Designing a minibinder for an archaeal editing domain

The surface this binder covers has two main parts: an exposed strand edge and a neighbouring patch rich in aromatic and other nonpolar side chains. It belongs to an archaeal protein containing a threonyl-tRNA synthetase editing domain. All structures and binding outcomes here are computed predictions, not laboratory measurements.

The target sequence: MRFMCWHVDYVKAEPKGAGRSGVIEQGSPIDAGESLLIFANFEKKDELSKQNTVDAVTFEIQKIAAQLKVGTIVLNPFAHLFGDNASPQESAIMLSMLEKSLLDRNFTVKKMSFGIFYELELKAKGHPLSRISRSF

The starting binder, 65 residues long: GVHFKNGKAVVPIKAKSDEEYFRKLWNSLFEILQQTRKSKRELLIKIGYAQDDENLFAKIIAELQ

Co-folded model of the target and the binder:
Amino acid sequence: MRFMCWHVDYVKAEPKGAGRSGVIEQGSPIDAGESLLIFANFEKKDELSKQNTVDAVTFEIQKIAAQLKVGTIVLNPFAHLFGDNASPQESAIMLSMLEKSLLDRNFTVKKMSFGIFYELELKAKGHPLSRISRSF
Amino acid sequence: GVHFKNGKAVVPIKAKSDEEYFRKLWNSLFEILQQTRKSKRELLIKIGYAQDDENLFAKIIAELQ
């Protein structure tokens, strides 16, 4: 699993149509204020230890959110990036597990639909921790 | 690619498959992250699906002037 975390003043996402993946959710517009925007990619190896992966990711997101004093998480799932990715079905499962884990910890969580093409506008903040990359 | 000017980044994406789209999107975001990690400046980022909006390229040219 890997993610990019962007501390934003806002993010606006407009669905432009369904992707051609085997896992399709109904897309809705996202309009969020100050948040951590998480671009998430689950890998094939994560399928063998889903809960351990989600726990590690949740802990890292909690640490970043506490440091930045942010209570809103926006999840943007990536499908079909590279040959070592989790299947679309397994990626959707692990994304839902991550969403639940964050909700259980009292975050406000918004989730972009898996396999949907979005037009994005975001205003990234300008500080040393506004753009973070992590791998698990 | 990614077009940077005046605290703005515009990312038009043209792709024939889901895999190509998400790969280009990830690579573009990671490029922005790497190029701007030391700048300590706020950045307005617009990402669009170029196949459905040829006017996106015209907007990029106008925004970069």

The binder's first helix lies across the patch, with its Trp26 among target residues that include Met4, Phe39 and Phe78. Its second strand pairs with the backbone of target Leu120, Leu122 and Ala124. Each trial makes one substitution in the running best and is judged against it.

Is predicted binding worse or better with R37Q? Far better. Binder Arg37, in the first helix, has no steady contact with the target, while glutamine just brushes target Pro128 and Arg131. Binder Tyr49 also gains a contact with target Lys16. Removing a positive charge near the target's Arg131 may help, since such light contacts hardly explain so large a gain. R37Q is carried forward.

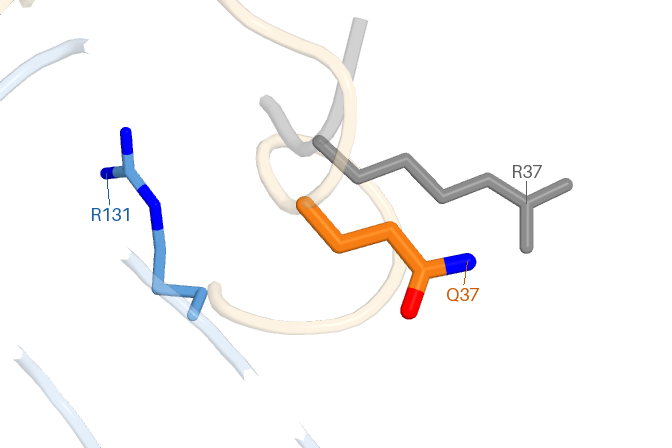
R37Q beside target Arg131, with the old side chain in gray, the new one in orange and the target in blue. The close-ups each come from a single predicted structure, whose polar contacts are dashed; some don't hold up in repeat predictions, and the text doesn't count them.

Does D18E raise, lower or preserve predicted binding? It lowers it sharply. Binder Asp18, in the first helix, rests against target Phe117, and with glutamate there the binder cannot be placed reliably. The charge is the same, so the extra length is the likely problem.

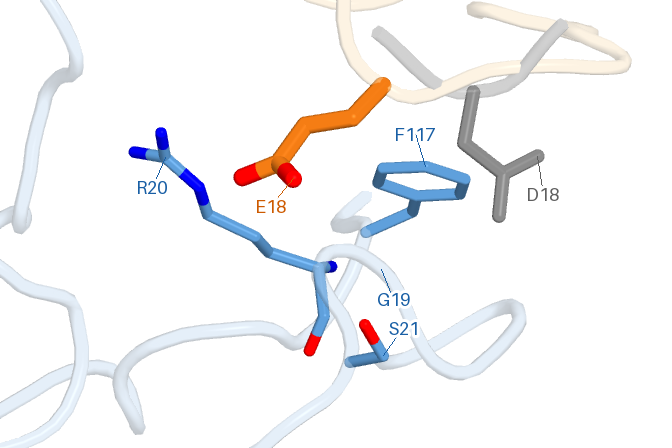
D18E with target Gly19, Arg20, Ser21 and Phe117.

Is K40D expected to make the binder stick better? No, it makes binding much worse. In this binder loop, lysine and aspartate both only graze target Gly126 and His127. Binder Leu33 picks up target Ser133, while binder Tyr49 loses target Lys16. Reversing the charge may disturb the loop, but the local contacts do not explain the loss.

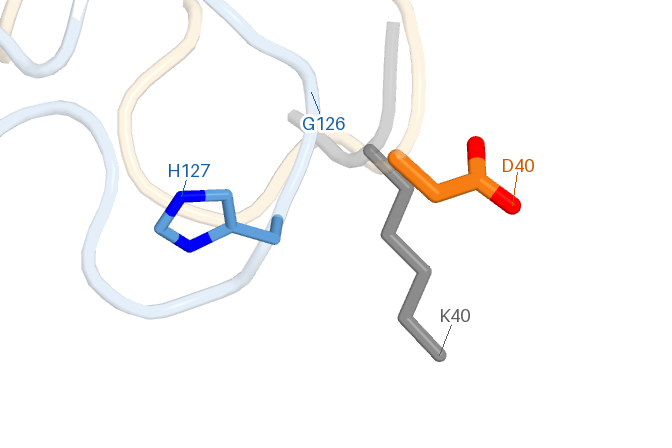
K40D with target Gly126 and His127.

Is modelled binding worse or better with K46R? Far worse. Binder Lys46, on the second strand, lies against target Glu121, and the arginine variant has no dependable binding position. Arginine keeps the positive charge, so perhaps its longer reach and broader tip fit poorly across the paired strands.

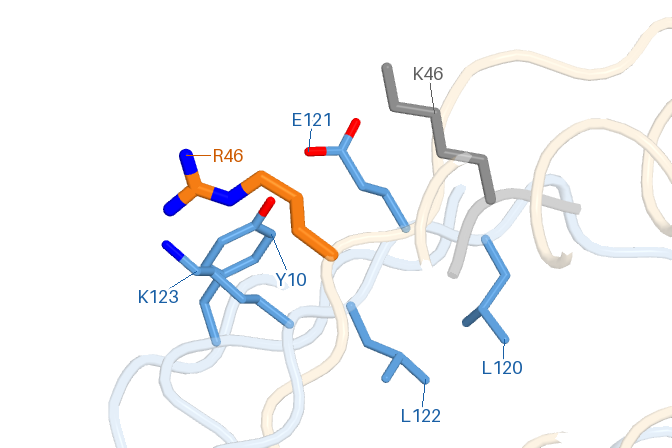
K46R overlaid on the earlier pose, with target Tyr10 and Leu120 through Lys123.

Does D18T raise, lower or preserve computed binding? It lowers it greatly. With threonine replacing the binder aspartate that meets target Phe117, the placement becomes uncertain. Glutamate keeps the charge and threonine stays short, yet both lose, suggesting that this helix position needs the two properties together.

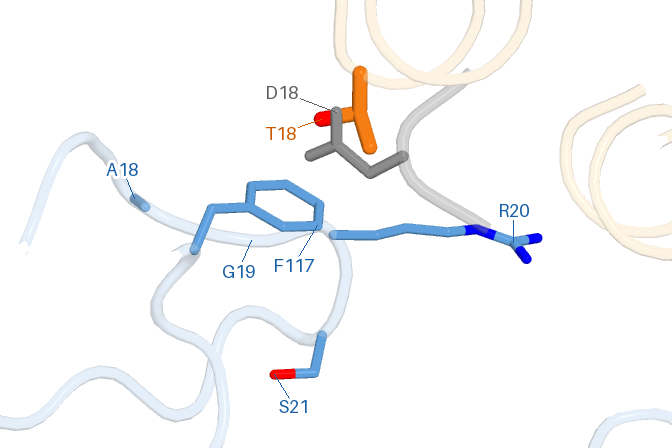
D18T with target Ala18 through Ser21 and Phe117.

Does L43K tighten the binder's predicted hold? No, it weakens it considerably. Binder Leu43, on the second strand, makes a backbone hydrogen bond with target Ala124, and the lysine variant yields no trustworthy complex. Lysine has the same backbone groups, so a nonpolar side chain may be needed to keep the strand seated.

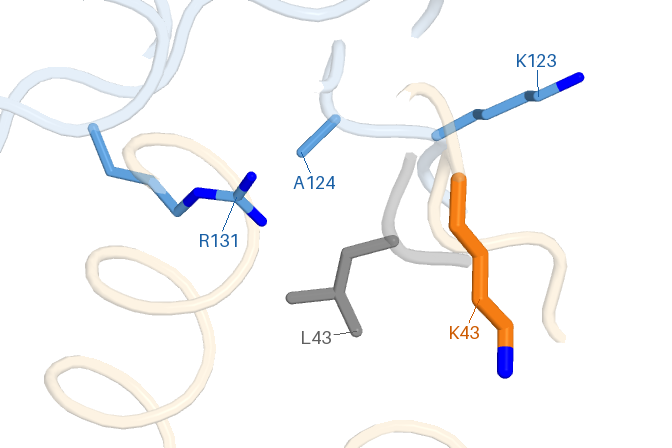
L43K overlaid on the earlier pose, with target Lys123, Ala124 and Arg131.

Is binding predicted to be worse or better with S39E? Much worse. Binder Ser39 sits in a loop, lightly touching target Gly126, His127 and Arg131. An acid might seem a good partner for that arginine, but the variant finds no clear position on the target. The loop may lack room for a larger, charged residue.

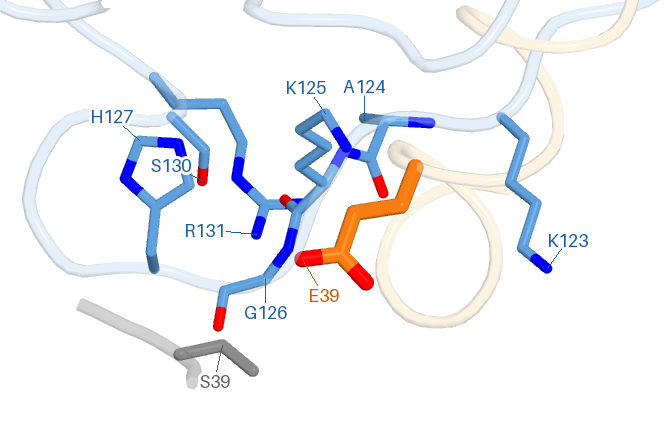
S39E overlaid on the earlier pose, with target residues including Gly126, His127 and Arg131.

Does F22N raise, lower or preserve predicted binding? It raises it. Binder Phe22, in the first helix, leans on target Gly115 and Phe117, whereas asparagine hydrogen bonds to the backbone of target Ala79. Binder Asp18 also gains contact with target Gly19, and binder Leu43 with target Trp6. A small amide may satisfy an exposed backbone group while letting the binder settle more snugly. F22N joins R37Q in the running best.

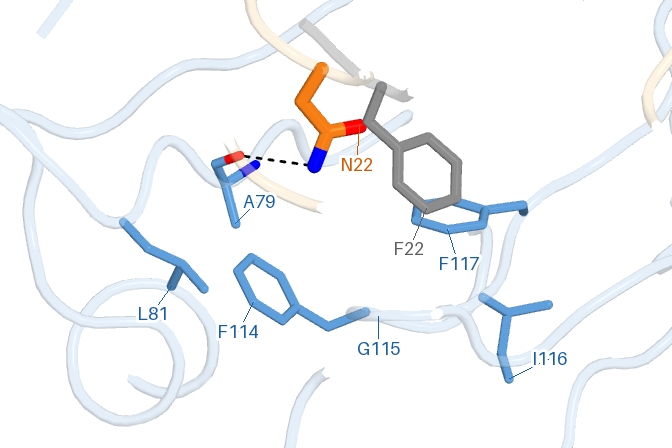
F22N with target residues including Ala79, Leu81, Gly115 and Phe117.

Is L25Y expected to improve the binder's grip? No, it makes binding far worse. Binder Leu25, in the first helix, sits against target Phe78, and with tyrosine the binding arrangement is no longer well defined. A larger ring with a polar hydroxyl probably fits this nonpolar spot poorly.

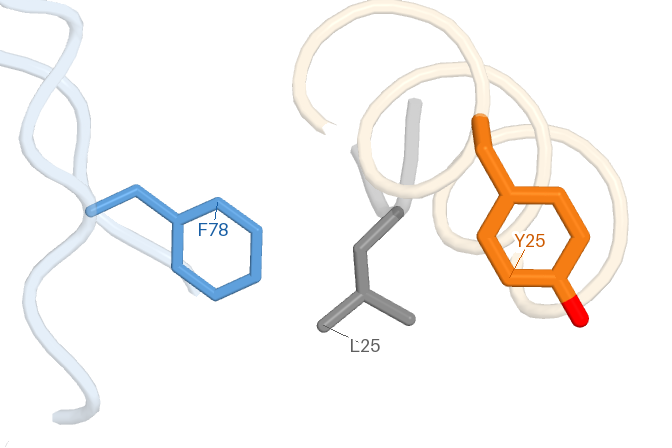
L25Y overlaid on the earlier pose, with target Phe78.

Is computed binding worse or better with N55Y? Neither; it is about the same. Either side chain at this binder loop position only skims target Arg20, which may be why the added bulk is tolerated. The backbone of binder Tyr49 gains a hydrogen bond to target Glu119 without evident benefit, and the running best keeps its Asn55.

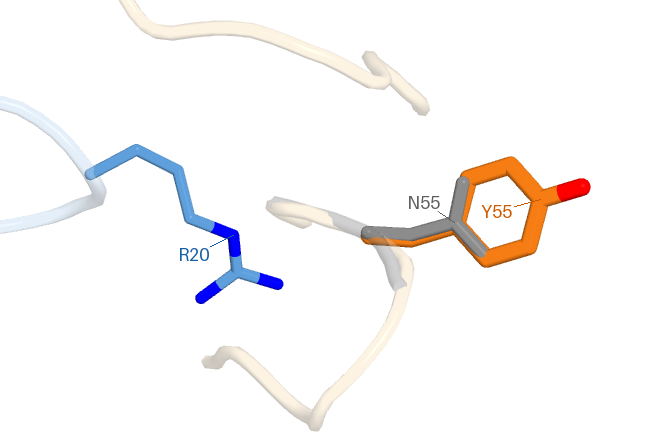
N55Y with target Arg20.

Does I32Q raise, lower or preserve modelled binding? It lowers it steeply. Binder Ile32, in the first helix, makes only glancing contact with target Trp6, yet glutamine leaves the binder's position in doubt. That contact is too slight to explain the result. Isoleucine may instead support the binder's own nonpolar packing.

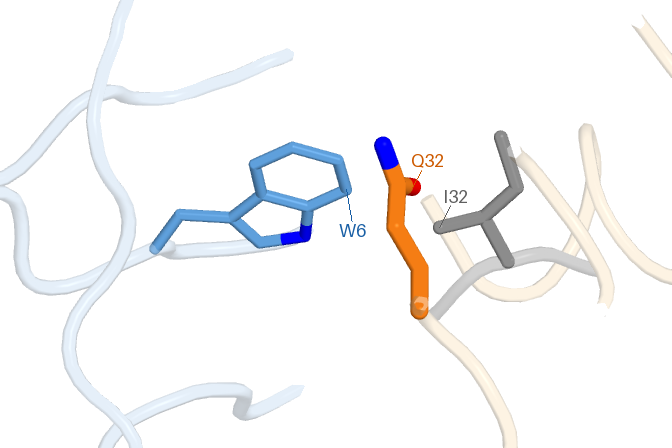
I32Q with target Trp6.

Is N22M predicted to make the binder stick better? No, binding is much worse. The hydrogen bond from binder Asn22 to target Ala79 disappears, and the binder adopts a different pose, with methionine just reaching target Trp6. Asparagine outperforms both phenylalanine and methionine at this helix position, plausibly because neither nonpolar side chain can supply that bond.

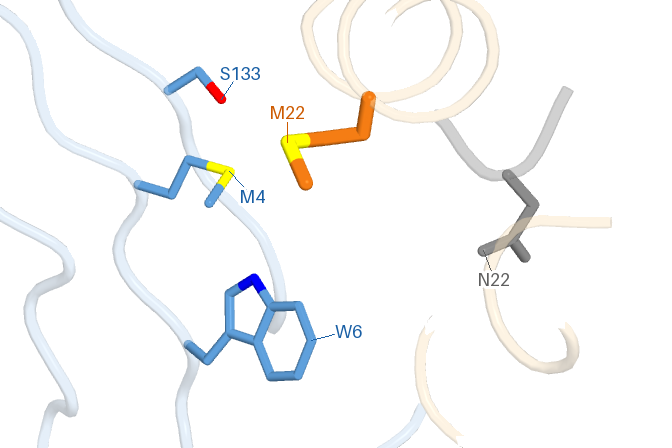
N22M with the old binder overlaid on the new pose, beside target Met4, Trp6 and Ser133.

Is predicted binding worse or better with E42D? Far worse. Binder Glu42, in the loop just before the second strand, lies against target Lys123 and Lys125 and forms a salt bridge with the former, despite the nearby negative charge of target Asp9. The aspartate variant cannot be positioned with any certainty. Its shorter side chain may fall short of the lysine.

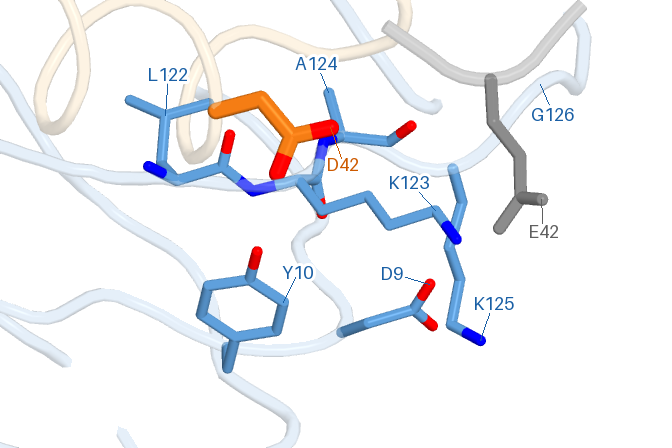
E42D overlaid on the earlier pose, with target residues including Asp9, Lys123 and Lys125.

Does K16Q raise, lower or preserve expected binding? It lowers it by a wide margin. Binder Lys16, in a loop, grazes target Arg20, while glutamine makes no lasting contact. The pose shifts, and binder Asp18 loses target Gly19, Arg20 and Phe117. New contacts, binder Tyr21 with target Tyr118 and binder Phe30 with target Phe78, do not compensate. The lysine may help position the start of the helix.

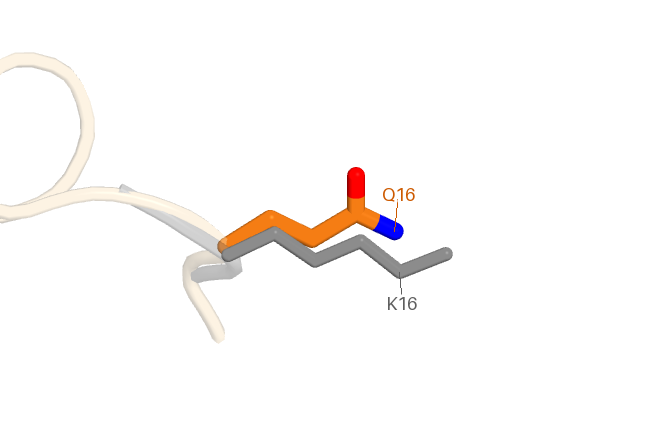
K16Q with the old binder overlaid on the new pose and no target residue near enough to draw.

Does L43D strengthen the modelled binding? No, it weakens it greatly. In the running best, binder Leu43 rests on target Trp6 and Arg131 as well as pairing with target Ala124. Aspartate gives no reliable complex. Both charges fare badly at this strand position, which points to a need for nonpolar packing.

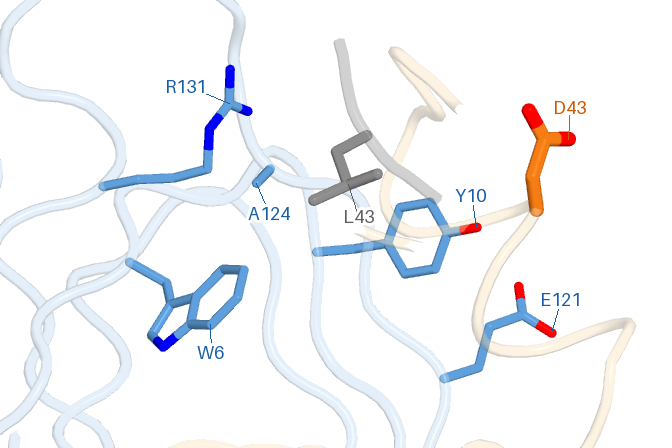
L43D overlaid on the earlier pose, with target residues including Trp6, Ala124 and Arg131.

Is computed binding worse or better with R41K? Much worse. This binder loop residue keeps its backbone hydrogen bond to target Arg131, but binder Thr36 loses its own backbone bond to that arginine, and binder Leu43 no longer touches it. Binder Asp18 also loses a bond to the backbone of target Ser21, while binder Tyr21 gains one to that of target Tyr118. The binder's arginine may act indirectly, by shaping the loop.

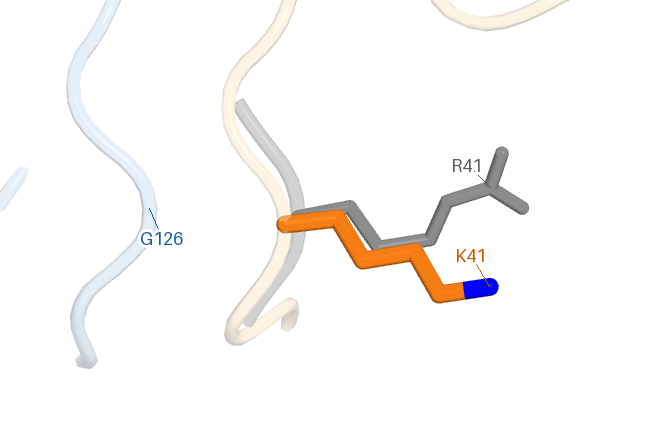
R41K with target Gly126.

Does E42W raise, lower or preserve predicted binding? It lowers it sharply. Tryptophan in this binder loop gives up the salt bridge to target Lys123 and finds no steady partner, and the binder sits differently. Alongside the aspartate result, this suggests that both the charge and the reach of glutamate matter.

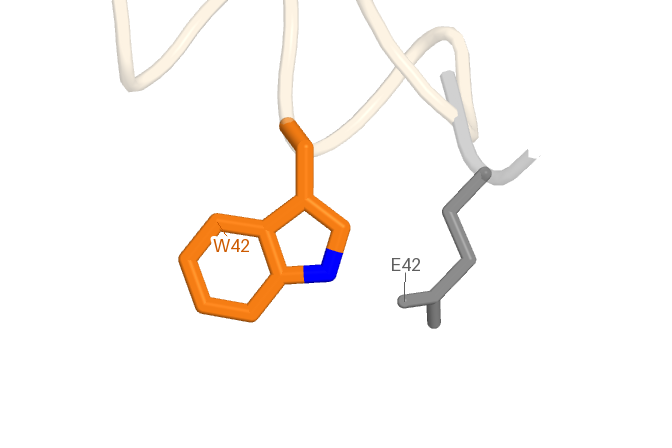
E42W with the old binder overlaid on the new pose and no target residue close enough to show.

The best design overall is F22N/R37Q. It is predicted to bind far better than the starting binder, and its interface is modelled with confidence.

Its sequence: GVHFKNGKAVVPIKAKSDEEYNRKLWNSLFEILQQTQKSKRELLIKIGYAQDDENLFAKIIAELQ

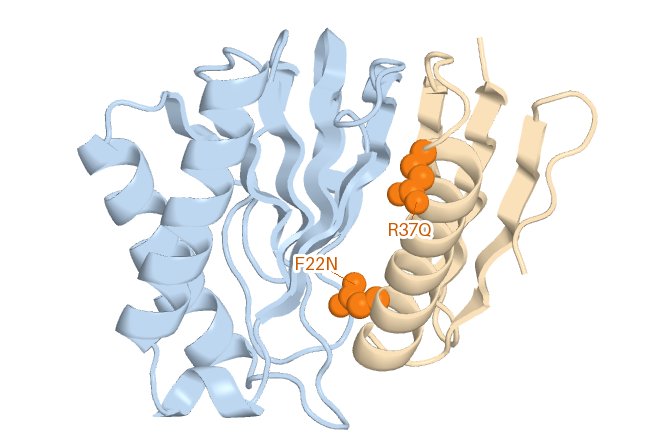
The final complex, with the target in pale blue, the binder in pale orange and the F22N/R37Q side chains as orange spheres.

Against this target, the predictions favor a helix with a nonpolar face beside a paired strand. On the helix, binder Leu25, Trp26, Leu29, Phe30 and Leu33 cover target Met4, Trp6, Phe39 and Phe78, though of these five only Leu25 is varied here. On the strand, binder Leu43, Ile45 and Ile47 bond to the backbone of target Ala124, Leu122 and Leu120.

Around that core, the predictions favor polar side chains of the right size: a short acid at binder position 18 beside target Gly19 through Ser21, a small amide at binder position 22 for the backbone of target Ala79, and a longer acid at binder position 42 for target Lys123. They prefer glutamine to arginine at binder position 37, and favor keeping binder Lys16, Ser39 and Lys40 despite their light contacts. The things to avoid in the binder are a charge at position 43, tyrosine at 25, glutamine at 32, and the assumption that a similar residue is safe: D18E, R41K, E42D and K46R all keep their charge, and all are predicted to bind far worse.